The target is an oxidoreductase from Pseudomonadota, probably involved in sulfite reduction.

Target sequence: MKIIAASAAPASAETENTLQIANDADLAALAASGALQGVQRIELQFPKFTDGRAYSQALLLRRRYQFAGDIRATGDVLIDQLVHMHRSGFSSAVLAEGVDPTAAERQFARFQGFYQGDVLEPRPHFAREAA

Starting nanobody, numbered sequentially along the chain: QVKLQESGGGLVQPGESLTLSCAVSVRFFSDYEVGWYRQAPGKQREMVASIDSGGDDIYLDSVKGRFTVSRDNTKNTVKLQMNSLKPEDTAIYYCNAKLFYIGGRLSYWGQGTQVTVSS

Predicted complex (target, then binder):
Amino acid sequence: MKIIAASAAPASAETENTLQIANDADLAALAASGALQGVQRIELQFPKFTDGRAYSQALLLRRRYQFAGDIRATGDVLIDQLVHMHRSGFSSAVLAEGVDPTAAERQFARFQGFYQGDVLEPRPHFAREAA
Amino acid sequence: QVKLQESGGGLVQPGESLTLSCAVSVRFFSDYEVGWYRQAPGKQREMVASIDSGGDDIYLDSVKGRFTVSRDNTKNTVKLQMNSLKPEDTAIYYCNAKLFYIGGRLSYWGQGTQVTVSS
Repeated sequence: MKIIAASAAPASAETENTLQIANDADLAALAASGALQGVQRIELQFPKFTDGRAYSQALLLRRRYQFAGDIRATGDVLIDQLVHMHRSGFSSAVLAEGVDPTAAERQFARFQGFYQGDVLEPRPHFAREAA
Repeated sequence: QVKLQESGGGLVQPGESLTLSCAVSVRFFSDYEVGWYRQAPGKQREMVASIDSGGDDIYLDSVKGRFTVSRDNTKNTVKLQMNSLKPEDTAIYYCNAKLFYIGGRLSYWGQGTQVTVSS
């Protein structure tokens, strides 16, 4: 999972076909309207780090809609959530302001390595659901 | 099926003109804000000109009076007339189409066309 500092977010957001949606968006209606077609990145929002709706959206996008592009977490994104975001199908995250990107990278790599050291999950969660 | 295709780029001398055109293959083109961005090497992509669904246009300050954006909702095209070109206008020019709705934004990009103004 790619971790992006808050200061780097503007440059990162302006270069690819992007759909930004609120965490209460109707994914079925968006898919039916063709809004997922030609999209390289979907940005999901965490208004507060405790809000779990974007995790469910990521899971639906990967499993039901077979979205293969980048799913990016935005908003109140803190270090402690990055492993759960990765397991839910996110492929990038923009850290909240004030979160140290170096500390976030180090802590994510340690938690991911610990989880992958367990032989129960040899592939990323979203990849094993794509088949 | 969504496709934005730019044309009209090239190499010109200072003071010359170019017209960029973009064919925008989207449903409900008239509802999109459409326009042009540019990116010079080592710089961030910047908005050059945009025109909303109501026909209101906005320009980068350095191109005002020299560049004109227009749209044709029957042909699904957006054009950029670039007059009095300067070496500082050298960049890759990208067509962009954005659809805004409550709780969301959809943004599409073309692959770009090179504009080079000799120094």

All structures here are computed, and the binding outcomes are predictions drawn from them, not measurements.

We begin in the binder's CDR3 with G104→S and S107→A. G104 grazes target Q20 and I21, while S107 makes a backbone hydrogen bond with target T18. Judged against the starting design, our baseline, the predicted hold is far looser. No reliable pose emerges, so contacts cannot explain why.

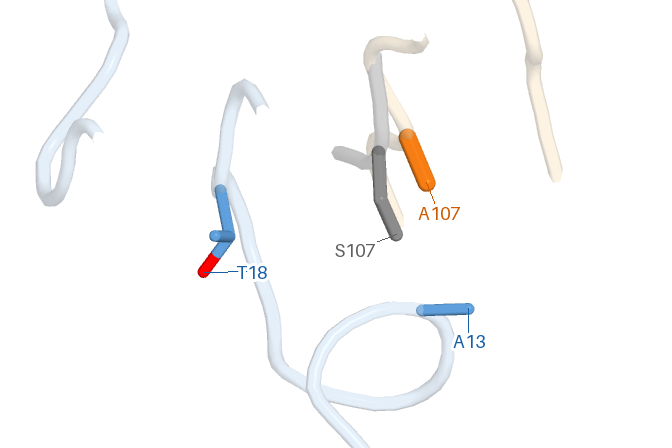
S107→A near target A13 and T18, with the old side chain gray, the new one orange and target residues blue. These views use one predicted model apiece and draw its polar contacts as dashes; the discussion ignores those that don't recur across predictions.

Next come R105→Y and S107→H. R105 meets target Q20 through backbone pairing, another hydrogen bond and packing; S107 pairs with target T18. The prediction is a large regression from the baseline. The binder finds no convincing placement, perhaps because two rings crowd the paired strands.

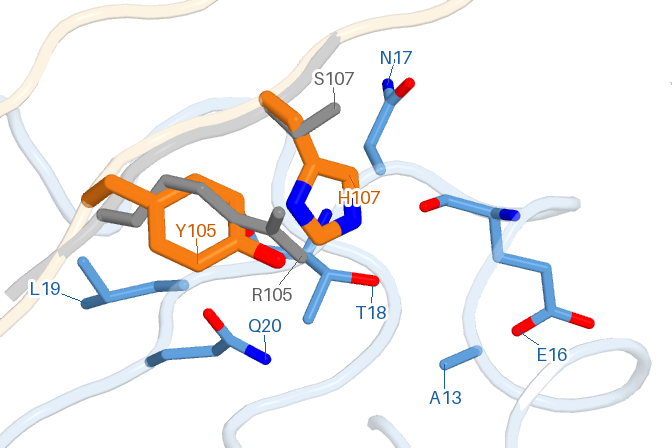
R105→Y and S107→H laid onto the baseline pose, beside target T18 and Q20.

Y101→I and L106→F replace residues resting against target L30 and L19, respectively. My read of the models is probably a large loss in affinity. The pose is uncertain, but both replacements are hydrophobic, suggesting that shape matters too.

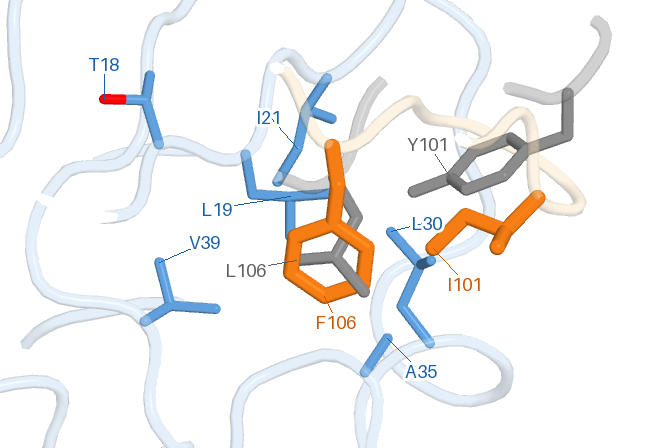
Y101→I and L106→F near target L19, I21, L30 and V39.

R105→I and L106→P alter the neighbours that contact target Q20 and L19. This variant is predicted to associate far less readily than the baseline. There is no dependable pose, though proline, which restricts the backbone, could plausibly disrupt strand pairing.

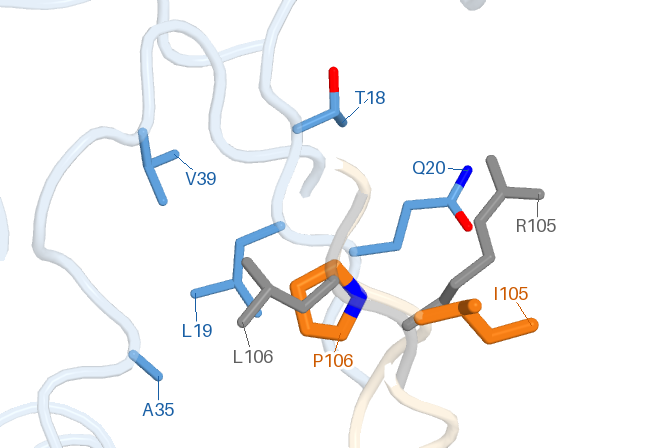
R105→I and L106→P overlaid on the baseline pose, with target T18, L19 and Q20.

G104→A adds a methyl where glycine skims target Q20 and I21, and L106→A trims the leucine lying against target L19. The variant is a better predicted binder and becomes the baseline. A104 now packs against target L19, I21 and L30, and binder Y101 gains target L19 and S33. A106 makes only glancing contact, binder R105 loses its packing, and binder Y108 lets go of target Q37 and G38. Possibly the methyl fills a hydrophobic hollow while the shorter residue 106 makes room for Y101, but their contributions cannot be separated.

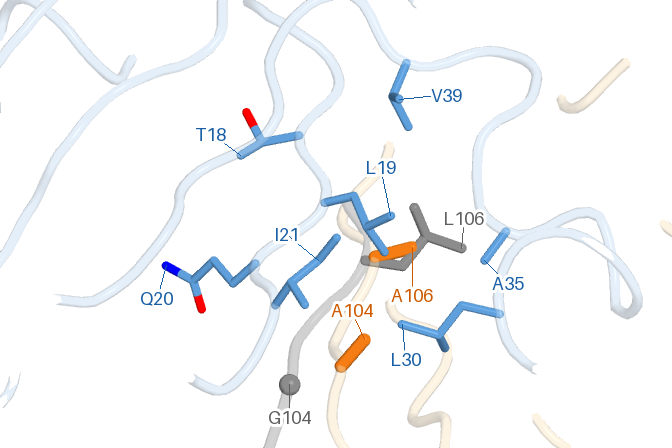
G104→A and L106→A among target T18, L19, I21 and L30.

With both alanines carried forward, the next substitutions are G103→A and A106→D. G103 pairs with the backbone of target A22, and A106 brushes target T18 and L19. The modelled grip is far looser than the baseline's, with no trustworthy pose. The loop may need glycine's flexibility, or a carboxylate may sit poorly beside target L19.

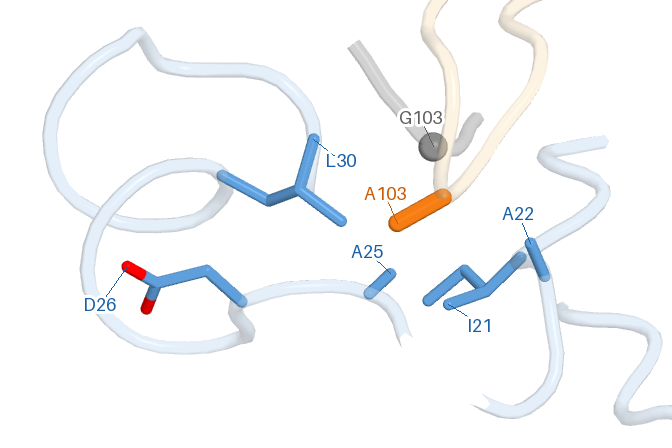
G103→A placed on the baseline pose, near target I21, A22 and A25.

Y101→D removes the ring lying across target L19, L30, S33 and A35, while G103→H replaces the partner of target A22. The computed result is a steep step back. H103 keeps the backbone bond and adds a hydrogen bond to target D24, but D101 makes no lasting contact. The pose shifts, and binder A104 leaves target I21 and L30. I suspect aspartate is a poor cover for this largely nonpolar patch.

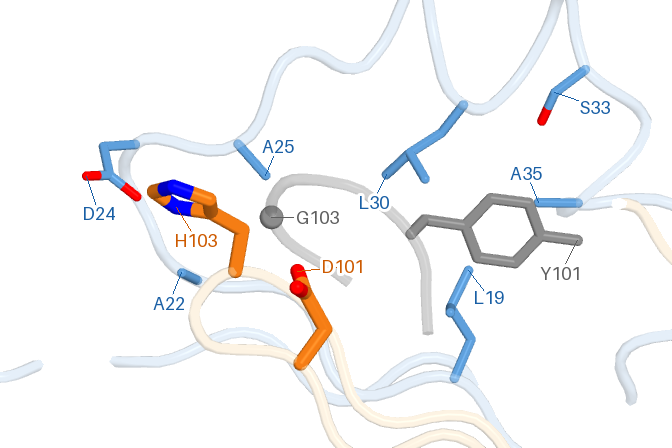
Y101→D and G103→H with target L19, A22, D24 and L30.

I102→L changes a residue just grazing target L30, and A104→I enlarges the alanine against target L19, I21 and L30. I read the prediction as a large affinity loss. In a shifted pose, L102 has no consistent contact, I104 retains only L30, and binder Y101 loses target L19, L30 and S33. The branched side chain at 104 may wedge the loop away.

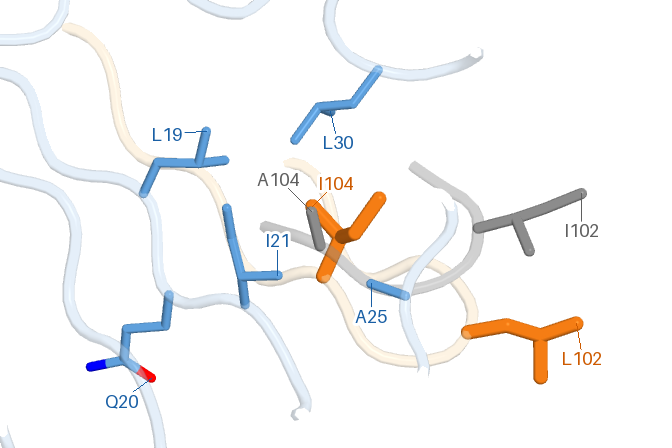
I102→L and A104→I near target L19, I21 and L30.

Y101→I and A104→E replace the two residues sharing target L19 and L30. Association is expected to be much weaker than the baseline's. No clear pose results; burying a charge among leucines while removing the aromatic ring would plausibly be costly.

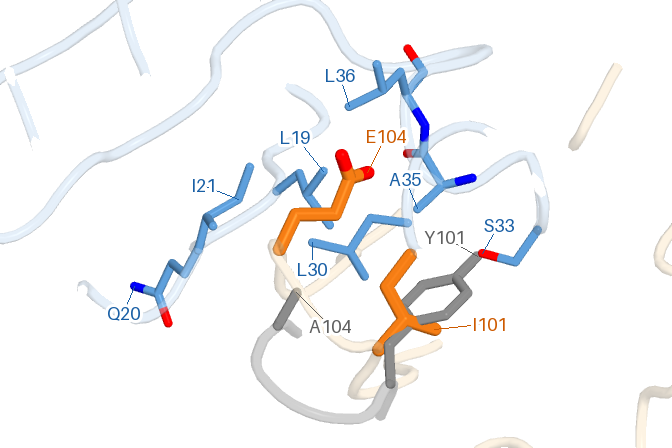
Y101→I and A104→E superimposed on the baseline pose, with target L19, I21, L30 and S33.

Y101→V shortens the tyrosine covering that same patch, and R105→H replaces the arginine bonded to target Q20. This is a worse predicted binder than the baseline. H105 preserves both kinds of hydrogen bond, but V101 scarcely reaches target L30, and binder A104 loses target I21. Lost packing seems the likelier cause.

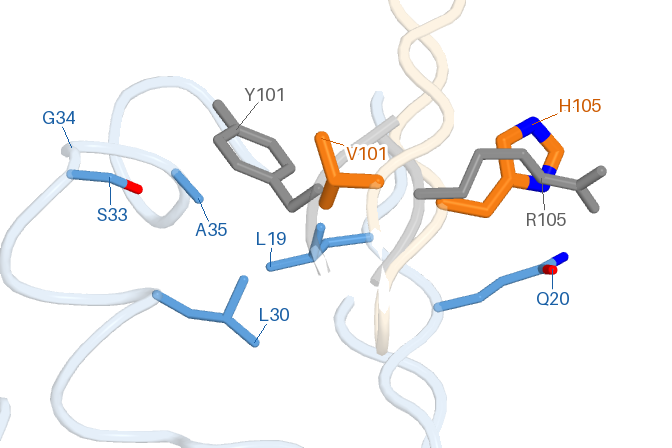
Y101→V and R105→H beside target L19, Q20, L30 and S33.

G103→T and S107→Q change the backbone partners of target A22 and T18. Against the baseline, the predicted hold is much looser. Without a settled pose, I can only suggest that branched threonine strains the loop at 103.

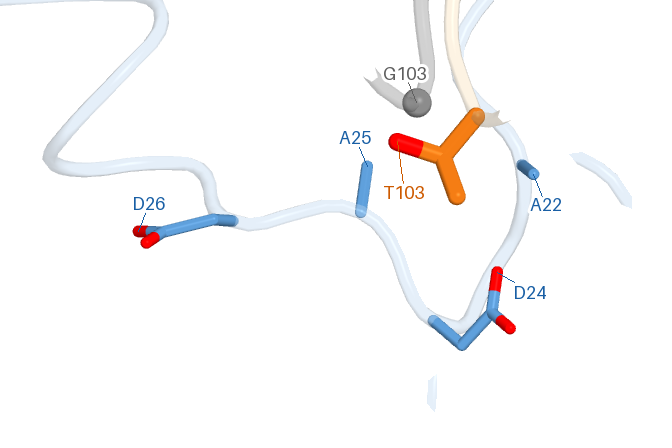
G103→T near target A22, D24, A25 and D26.

R105→S shortens the partner of target Q20, and Y108→L replaces a ring resting on target N17 and V39. The models show a regression from the baseline. S105 keeps only the backbone bond, and L108 touches N17 but loses V39. Both side chains may simply lack reach.

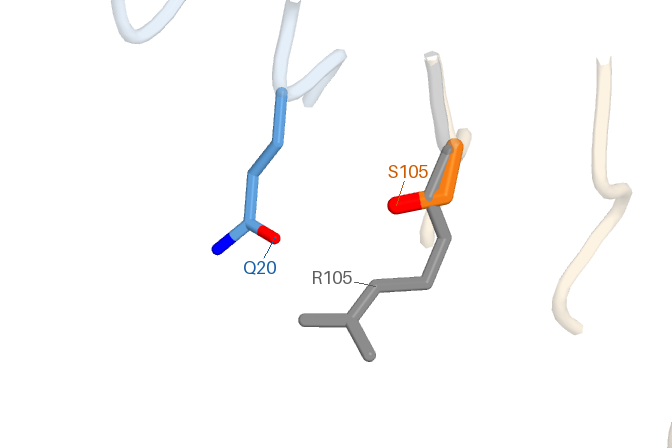
R105→S beside target Q20.

A104→M and R105→T alter the contacts with target L19, I21 and L30 and with target Q20, respectively. Predicted affinity, as I read it, falls sharply. M104 keeps alanine's partners, yet binder Y101 loses target L19, L30 and S33, and T105 retains only backbone pairing. Methionine seems to fit at the tyrosine's expense.

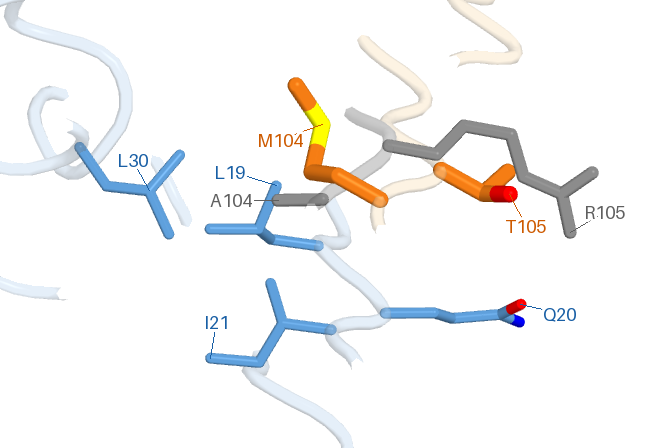
A104→M and R105→T with target L19, Q20, I21 and L30.

I102→Y enlarges the residue skimming target L30, and S107→V takes the hydroxyl from the partner of target T18. The variant is computed to associate far less readily. Y102 gains packing against target A29, L30 and S33, V107 keeps its backbone bond, and binder Y101 loses target L19. These contacts hardly explain so large a drop.

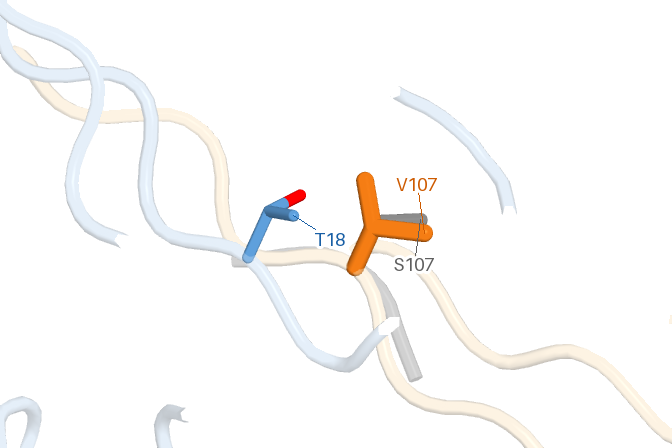
S107→V beside target T18.

A104→M returns with S107→Y, replacing the methyl against target L19, I21 and L30 and the serine opposite target T18. It makes a far worse predicted binder than the baseline. The pose shifts; M104 keeps its contacts and Y107 adds packing against target A13, T18 and Q20. Binder Y101 again loses target L19, L30 and S33, reinforcing the suspicion that bulk at 104 displaces it.

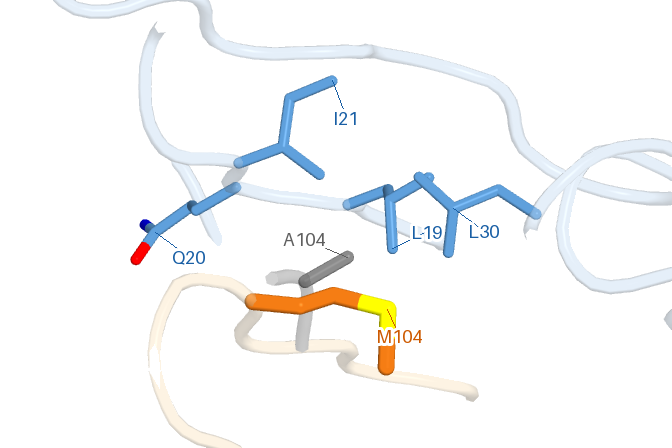
A104→M among target L19, Q20, I21 and L30.

R105→K and S107→T replace the residues hydrogen-bonded to target Q20 and T18. Judged against the baseline, the predicted hold is firmer, and both substitutions are kept. The same hydrogen bonds persist, so the contacts do not explain the gain. Threonine may favor the strand conformation while retaining a hydroxyl, though lysine could equally contribute.

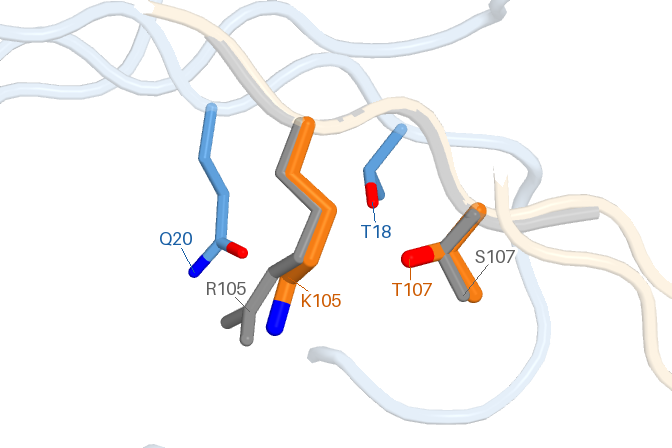
R105→K and S107→T opposite target Q20 and T18.

The best design overall carries G104→A, R105→K, L106→A and S107→T. It has a confidently modelled interface and is predicted to bind far better than the start.

Final sequence: QVKLQESGGGLVQPGESLTLSCAVSVRFFSDYEVGWYRQAPGKQREMVASIDSGGDDIYLDSVKGRFTVSRDNTKNTVKLQMNSLKPEDTAIYYCNAKLFYIGAKATYWGQGTQVTVSS

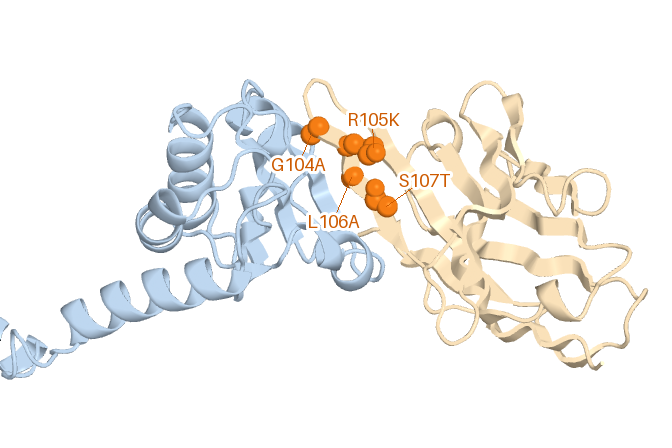
The final complex, target pale blue and binder pale orange, with side chains that differ from the start as orange spheres.

The predictions favor a CDR3 that pairs along the target's strand, with binder positions 103, 105 and 107 bonding to the backbones of target A22, Q20 and T18. They prefer glycine at 103, a long hydrogen-bond donor such as lysine at 105, and a small hydroxyl-bearing residue at 107. Over target L19, I21 and L30, they favor alanine at 104 beside tyrosine at 101, accompanied by alanine at 106. Binder Y108 and W109 extend the interface around target N17, and framework R45 bonds to the backbone of target E14.

Because substitutions always come in pairs, the cautions are inferences: avoid bulk or polarity at 104, loss of either interface tyrosine, side chains at 103, and proline or charge at 106. Above all, the predictions disfavor extra contacts gained at the cost of Y101's packing.